# Reading a helical target through its tyrosine

A lone tyrosine on a helix, ringed by arginines, is the most distinctive feature of this site. The target is a DUF3263 domain-containing protein from Micrococcales. The binder is a 72-residue minibinder made of four helices. Every structure and every verdict below was computed; no experiment stands behind any of them.

Target sequence: MALSDRDRSILDFEARWGAHSGAKEEAVRAELSMSPARYYQLLGRIIDSADAVSHDPMLVHRLRRMRAAAERSRAERAAM

Starting binder sequence: DAKILEKAIDELEKKYPSKKTKSFLSLILGAFAEAIENDPEKAKNSEEYEKKMVKALKNDPEVIKDFEEADK

Co-folded model of the target and the binder:
Amino acid sequence: MALSDRDRSILDFEARWGAHSGAKEEAVRAELSMSPARYYQLLGRIIDSADAVSHDPMLVHRLRRMRAAAERSRAERAAM
Amino acid sequence: DAKILEKAIDELEKKYPSKKTKSFLSLILGAFAEAIENDPEKAKNSEEYEKKMVKALKNDPEVIKDFEEADK
């Protein structure tokens, strides 16, 4: 199964822009016509799909690791 | 250290406790933490960017609709 055009556009955008920044937020609004919050909401669902892994496995695994690291940091802080 | 964003995320997770919502909010926090780590000067100025993201999380109707659907 292939990614939708929207999902592919989001994943390819992430590959081009990389790290979060104010400039990335502005580009999300201008190029994808969505809020940055909506962008990450969709991206989070996309990276959990097999189709996204097939499309760009290194990017998807990097994003999954970034999310997992944030989950661990929050769990450690809550345990304090 | 994305403290404003993290506090807002904690509040949102109490209101919308699904695993999908928690996973999404952790991705956002991870993105901000990575950005701050890559540029320590941003750590001093992250408040503005955190507030913009919190505003979007609370005011974008598609985001909120998705939170509500994930809870059903």

The tyrosine is the target's Y40. In the starting model, the binder's helix 2 covers it with F24, L27, I28 and A31, while M53 reaches it from helix 3. Around this patch, binder acids pair with target arginines: E6 with R77, D10 and E13 with R74, E62 with R38, and D66 with R38 and R45. The target's H20 meets the binder's F32 and A35. Each mutant below is compared with the current lead, which at first is this starting design.

## 1. E6D + F24A + A35E + D66Y

Problem: Tell me whether the E6D + F24A + A35E + D66Y mutant gains or loses predicted affinity for the target.

Solution: It is predicted to lose affinity, so the starting design remains the current lead. At the end of the binder, D66 forms salt bridges with the target's R38 and R45 and a hydrogen bond to Q41; Y66 only rests against R38. In helix 2, A24 keeps contact with Q41 but loses Y40. D6 still pairs with R77, and E35 still touches H20. A likely factor is the loss of a negative charge facing two arginines, though four substitutions share the result.

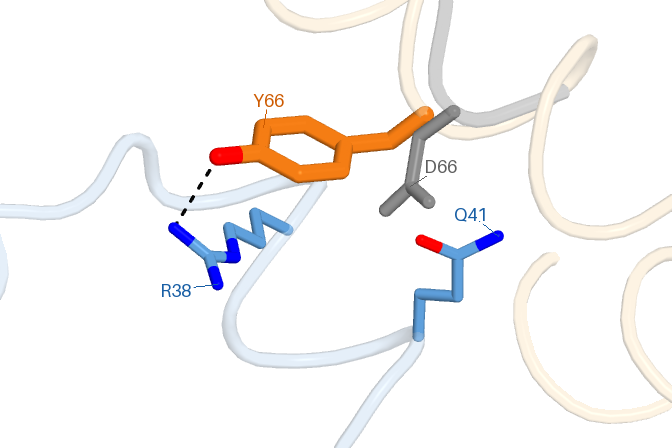
D66Y, with the old side chain in gray, the new one in orange and the target's R38 and Q41 in blue; the old binder is laid onto the new pose. Throughout, dashed lines are the polar contacts of just the one model drawn; the text counts only contacts that most of the models share.

## 2. S26D + A31I

Problem: Does the S26D + A31I mutant, altered twice in helix 2, still hold onto the target as well as before, by prediction?

Solution: Yes, about as well, and the current lead stays as it was. Binder residue 26 lies against the target's E71. As aspartate it gains a salt bridge with R74, but it also sits near the like-charged E71. I31 keeps A31's contacts with Y40 and M66 and adds H20. Elsewhere, L27 loses its contact with Y40. Perhaps the attraction to R74 and the repulsion from E71 roughly offset each other.

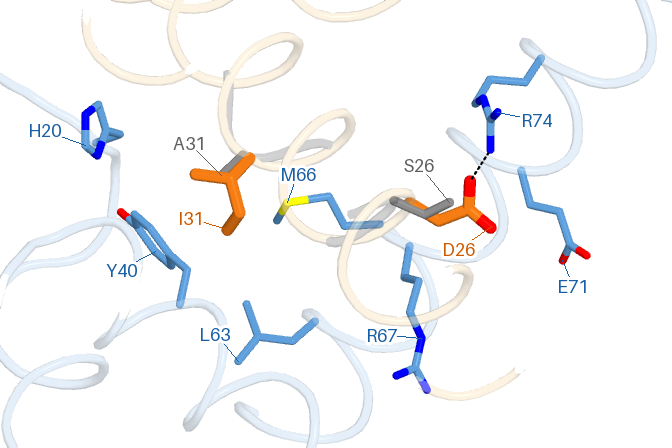
A31I and S26D, shown with the target's H20, Y40, L63, M66, R67, E71 and R74.

## 3. L27M + G30D

Problem: If you tried L27M + G30D in helix 2 of the binder, what outcome for predicted binding would you anticipate?

Solution: A decline, and the current lead is unchanged. L27 sits in the middle of the interface, against the target's Y40, L43 and R67; M27 keeps only R67. D30 now lies against A70, where G30 made only slight contact. The lost nonpolar contact at position 27 probably matters, but the pair was tested together, so G30D may contribute too.

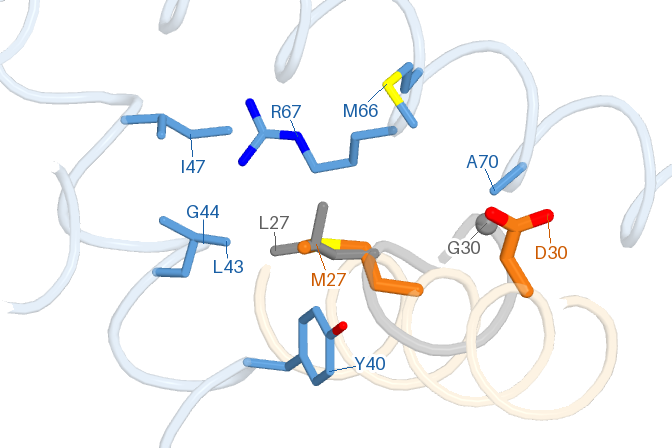
L27M and G30D, shown with the target's Y40, L43, G44, I47, M66, R67 and A70.

## 4. I9V + L27K

Problem: Tell me whether the I9V + L27K mutant, with one substitution in helix 1 and one in helix 2, gains or loses predicted affinity.

Solution: It is predicted to lose affinity, and by a wide margin; the current lead stands. The model gives no trustworthy placement for this mutant, so its new contacts cannot be read. What is known is the old setting: L27 lay against the target's Y40, L43 and R67, while I9 only grazed R74. A plausible reason is that lysine brings a positive charge to a spot lined by a nonpolar leucine and an arginine.

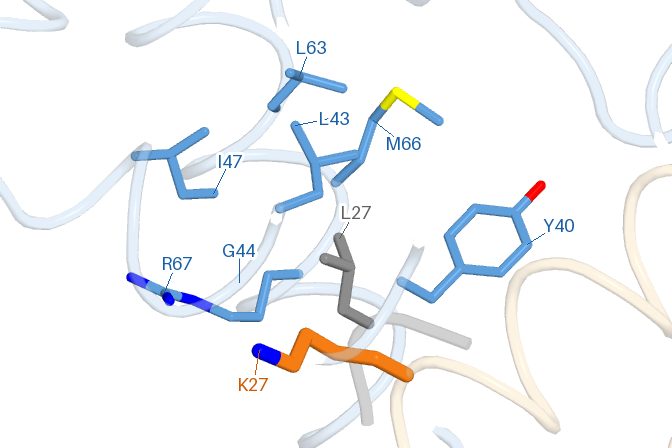
L27K, shown with the target's Y40, L43, G44, I47, L63, M66 and R67.

## 5. S26N + A56D

Problem: Does the S26N + A56D mutant, changed in helices 2 and 3, still hold onto the target as well as before, by prediction?

Solution: Yes, and even better: it becomes the current lead, and both substitutions are carried forward. N26 keeps S26's contact with the target's E71 and adds a hydrogen bond to R74. D56 forms a salt bridge with R29 and rests against S35, where A56 had made only light contact. The new pairing of opposite charges at R29 probably helps, although the two substitutions were not separated.

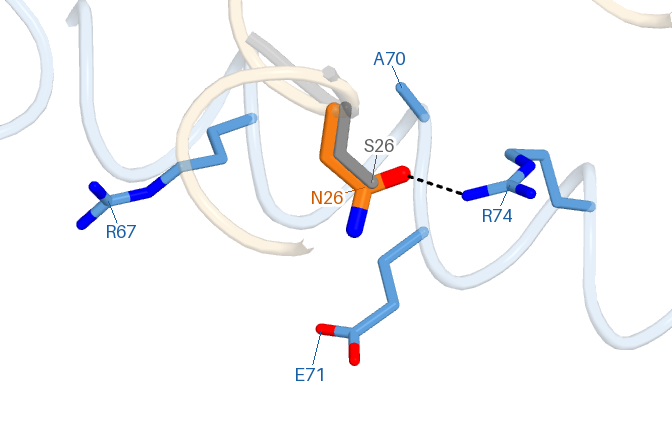
S26N, shown with the target's R67, A70, E71 and R74.

## 6. I9M + G30M + F32L + Y49S

Problem: If you tried I9M + G30M + F32L + Y49S in the binder, what outcome for predicted binding would you anticipate?

Solution: A steep decline; the current lead holds its place. Yet several contacts grow: M9 reaches the target's R74, M30 lies against M66 and A70, and L32 keeps F32's contact with H20. In helix 3, Y49 loses its place against G22, and S49 only brushes E25. Losing the tyrosine's bulk may hurt, but the contacts do not account for so large a drop.

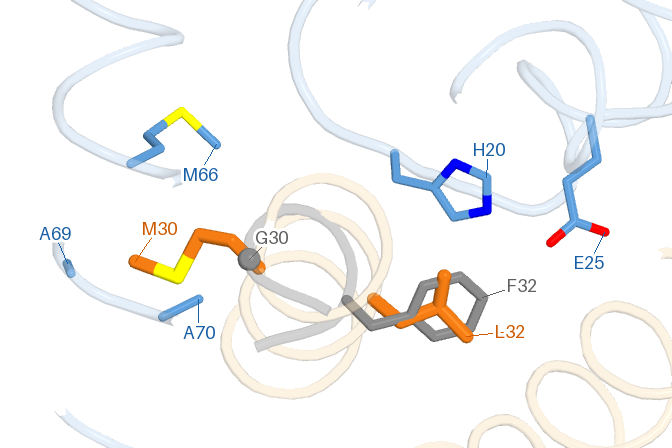
G30M and F32L, shown with the target's H20, E25, M66, A69 and A70.

## 7. K20Y + L27I

Problem: Tell me whether the K20Y + L27I mutant, with both changes in helix 2, gains or loses predicted affinity.

Solution: It is predicted to lose affinity, and the current lead remains. Residue 20 sits at the edge, making only slight contact with the target's R45 as either lysine or tyrosine. I27 keeps L27's contacts with Y40, I47 and R67, but exchanges L43 for M66. Leucine and isoleucine are equally nonpolar and similar in size, so the contacts give no firm reason for the decline.

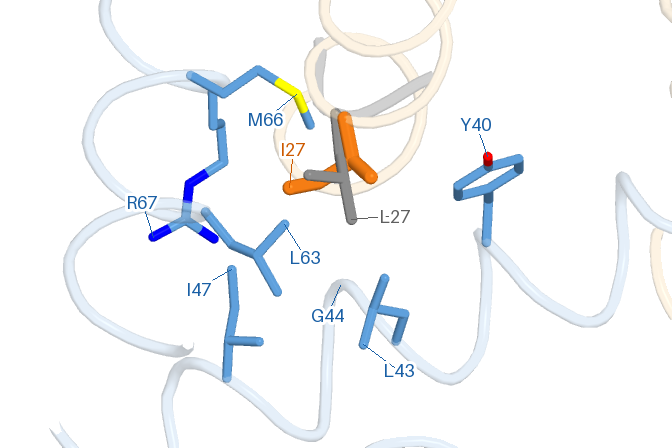
L27I, shown with the target's Y40, L43, G44, I47, L63, M66 and R67.

## 8. I28V + E34D

Problem: Does the I28V + E34D mutant, trimmed at two helix 2 positions, still hold onto the target as well as before, by prediction?

Solution: Yes, and even better. It becomes the current lead, with I28V and E34D joining S26N and A56D. V28 still rests against the target's Y40. D34 keeps E34's contact with M66 but gives up the salt bridge with R62. Nothing in the listed contacts explains the gain, since the changes are mostly losses.

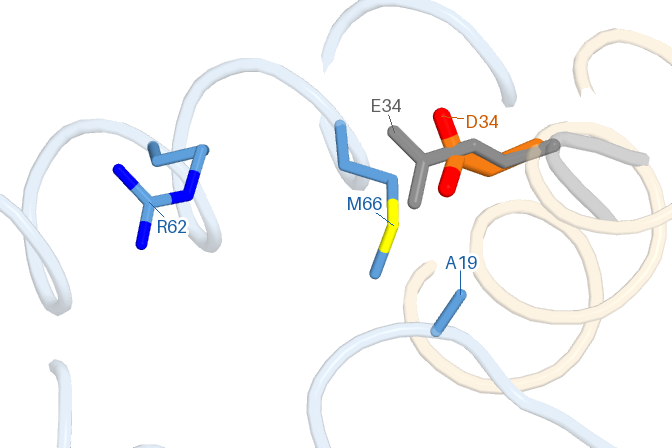
E34D, shown with the target's A19, R62 and M66.

## 9. S23V + A31H + D56N + V63S

Problem: If you tried S23V + A31H + D56N + V63S in the binder, what outcome for predicted binding would you anticipate?

Solution: A severe decline, leaving the current lead in place. V23 trades a hydrogen bond with the target's R67 for contact with G44 and R67. H31 gains E14 and M66 while keeping Y40. N56 replaces the salt bridge to R29 with hydrogen bonds to E25 and R29. In helix 4, V63 had lain against A37, R38 and Q41, with its backbone hydrogen-bonded to Q41; S63 is left with faint contact. Swapping a nonpolar side chain for a small polar one there is a plausible cost, among four substitutions.

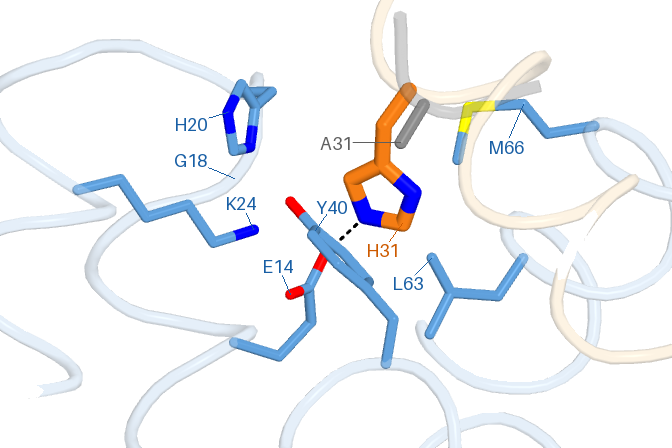
A31H, shown with the target's E14, G18, H20, K24, Y40, L63 and M66.

## 10. N26D + K42Y + D56M + E62Y

Problem: Tell me whether the N26D + K42Y + D56M + E62Y mutant gains or loses predicted affinity.

Solution: It is predicted to lose affinity, so the current lead stays. D26 gains a salt bridge with the target's R74 but sits near the like-charged E71. In helix 3, K42's side chain had bonded to the backbone of H20; Y42 bonds to H20 and also touches S21. M56 loses the salt bridge with R29, and Y62, in helix 4, loses the one with R38. Giving up two acids that faced arginines probably outweighs the added contact, though no single substitution can be blamed.

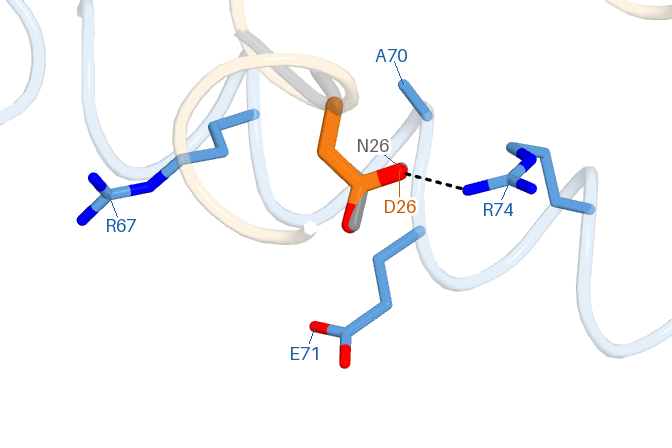
N26D, shown with the target's R67, A70, E71 and R74.

## 11. F24S + L27W + Y49L + L57Y

Problem: Does the F24S + L27W + Y49L + L57Y mutant still hold onto the target as well as before, by prediction?

Solution: No, it holds on far less well, and the current lead is kept. W27 touches more of the target than L27 did, adding G44, L63 and M66 to Y40, L43 and R67. L49 keeps G22 and adds S21, while Y57 keeps A37. S24, however, has little left of F24's contact with Y40 and Q41. Losing that aromatic bulk may contribute, but the contacts do not settle why the fall is so large.

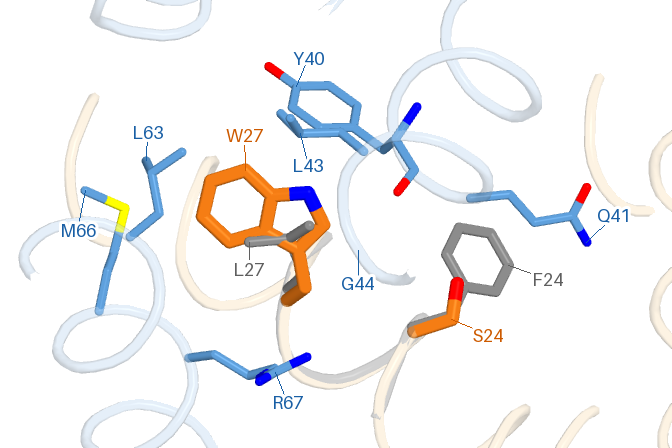
L27W and F24S, shown with the target's Y40, Q41, L43, G44, L63, M66 and R67.

## 12. A31R + Y49S

Problem: If you tried A31R + Y49S in the binder, what outcome for predicted binding would you anticipate?

Solution: A decline; the current lead is unchanged. A31 touches only the target's Y40. R31 extends to G18, L63 and M66, and forms a salt bridge with E14, but it also lies close to the positively charged K24. S49 exchanges Y49's contact with G22 for a hydrogen bond to E25. Repulsion from K24 may offset part of what R31 gains, while the loss of Y49 could also count.

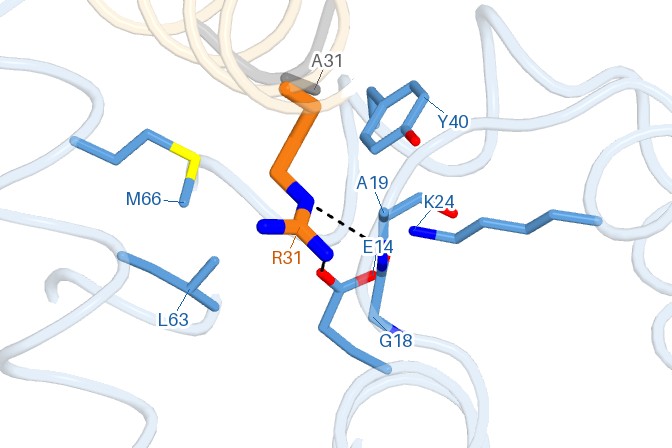
A31R, shown with the target's E14, G18, A19, K24, Y40, L63 and M66.

## 13. L27F + D60N + E62Q + V63M

Problem: Tell me whether the L27F + D60N + E62Q + V63M mutant gains or loses predicted affinity.

Solution: Neither; predicted affinity is about the same, and the current lead stays. F27 keeps L27's contacts with the target's Y40, L43 and R67 and adds G44, I47, L63 and M66. Against that, N60, in a loop, loses its hydrogen bond to S35, Q62 loses the salt bridge with R38, and M63 loses R38 and the backbone hydrogen bond to Q41. The larger nonpolar surface at position 27 may be making up for these losses.

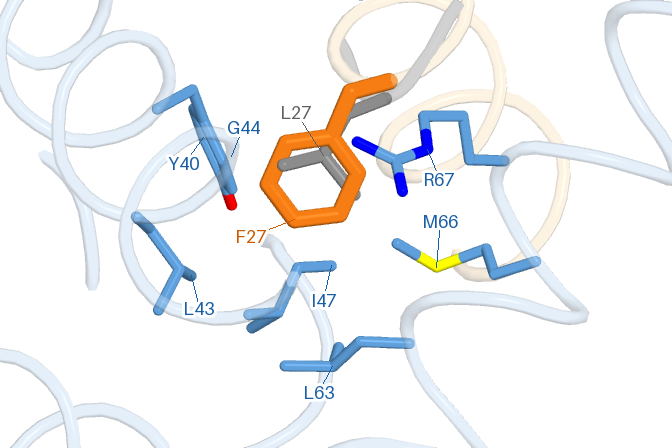
L27F, shown with the target's Y40, L43, G44, I47, L63, M66 and R67.

## 14. N26S + V63I

Problem: Does the N26S + V63I mutant still hold onto the target as well as before, by prediction?

Solution: No, it holds on less well, and the current lead remains. S26 still touches the target's E71 but loses N26's hydrogen bond to R74. I63 keeps A37 and Q41, yet loses R38 and the backbone hydrogen bond to Q41. Serine is shorter than asparagine, which may explain the lost bond at R74; how much each substitution costs is unknown.

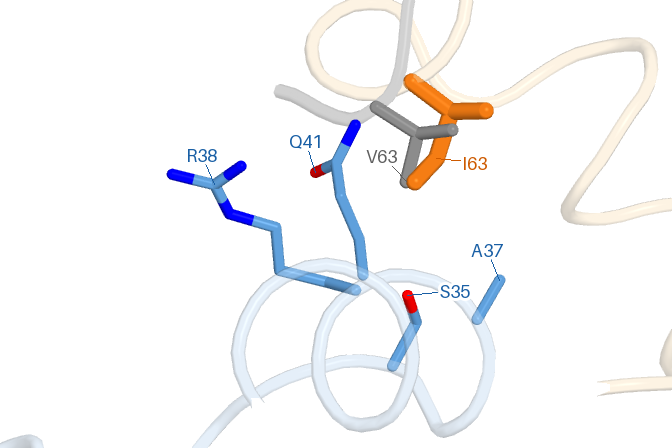
V63I, shown with the target's S35, A37, R38 and Q41.

## 15. L29A + A31F

Problem: If you tried L29A + A31F in helix 2 of the binder, what outcome for predicted binding would you anticipate?

Solution: A decline, with the current lead unmoved. F31 touches far more than A31 did: the target's E14, H20, L43, L63 and M66 as well as Y40. A29, by contrast, keeps only a trace of L29's contact with A70 and R74, and L27 loses Y40. The smaller nonpolar side chain at position 29 is a likely cost, but F31 could also be at fault.

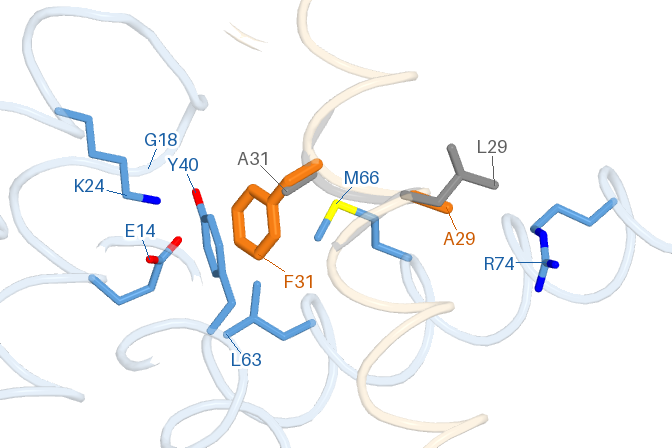
A31F and L29A, shown with the target's E14, G18, K24, Y40, L63, M66 and R74.

## 16. F24D + L29F + G30E + A31E

Problem: Tell me whether the F24D + L29F + G30E + A31E mutant, with all four changes in helix 2, gains or loses predicted affinity.

Solution: It is predicted to lose affinity, and the current lead stands. D24 gains a salt bridge with the target's R45 and a hydrogen bond to Q41, but gives up Y40. F29 keeps R74 and loses A70. E30 lies against M66 and A70, and E31 touches Y40 while sitting near the like-charged E14. That repulsion is one plausible cost within a crowded set of changes.

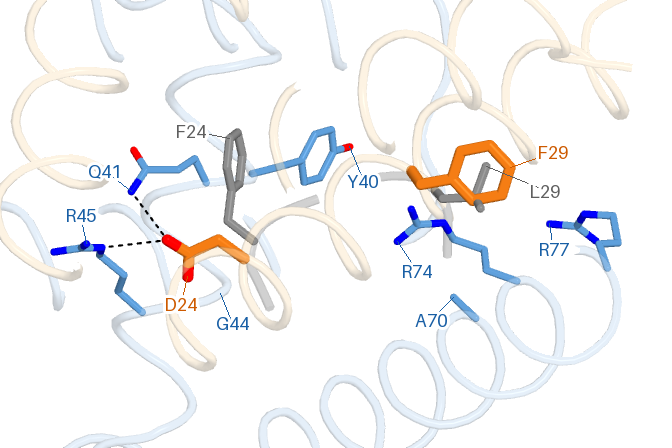
F24D and L29F, shown with the target's Y40, Q41, G44, R45, A70, R74 and R77.

## 17. A31V + A35L + K42F + K52R

Problem: Does the A31V + A35L + K42F + K52R mutant, changed in helices 2 and 3, still hold onto the target as well as before, by prediction?

Solution: Yes, and even better; it becomes the current lead, with all four substitutions carried forward. V31 keeps the target's Y40, and L35 keeps H20. F42 gives up K42's hydrogen bond to the backbone of H20 and rests against H20 instead. R52 forms a salt bridge with E25, where K52 had no steady contact. That new pairing of opposite charges probably helps, though the larger nonpolar side chains may share the credit.

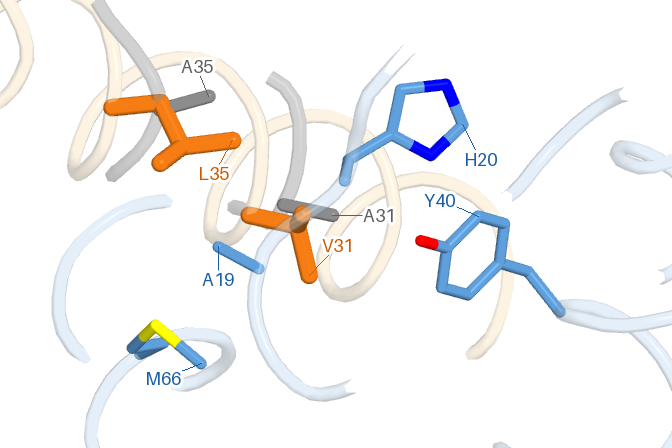
A31V and A35L, shown with the target's A19, H20, Y40 and M66.

## What this target wants from a binder

The last mutant is the overall best, and it is predicted to bind far better than the starting design. It carries S26N, A56D, I28V, E34D, A31V, A35L, K42F and K52R.

Final binder sequence: DAKILEKAIDELEKKYPSKKTKSFLNLVLGVFADLIENDPEFAKNSEEYEKRMVKDLKNDPEVIKDFEEADK

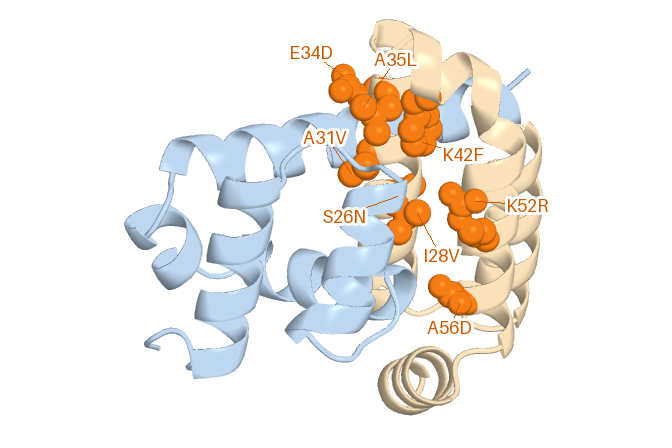
The whole final complex, with the target in pale blue, the binder in pale orange and the side chains that differ from the start as orange spheres.

Every mutant here combined substitutions, so these lessons are what the predictions favor, not proof for any one residue.

The center of the interface is binder position 27, facing the target's L43, I47, L63 and R67. It needs a nonpolar side chain, and leucine has the best record. Phenylalanine held level in company, while methionine, isoleucine, tryptophan and lysine all appeared in declines. Around Y40, the predictions favor keeping F24 and a modest nonpolar residue at 31: valine came with a gain, whereas histidine, arginine, phenylalanine and glutamate came with losses. Near H20, L35 and F42 belong to the best design.

The rim wants charges that answer the target's own. Acids suit its arginines: D56 for R29, E62 for R38, and D66 for R38 and R45. A basic residue at 52 suits E25. At 26, asparagine reaches R74 without placing a negative charge beside E71. Y49 and V63 also seem worth keeping, since no replacement at either came with a gain.

What to avoid is a lysine in the central patch, the loss of acids that face arginines, and the assumption that more contact means stronger binding. Tryptophan at 27 and phenylalanine at 31 both touched more of the target, yet their mutants were predicted to bind less well.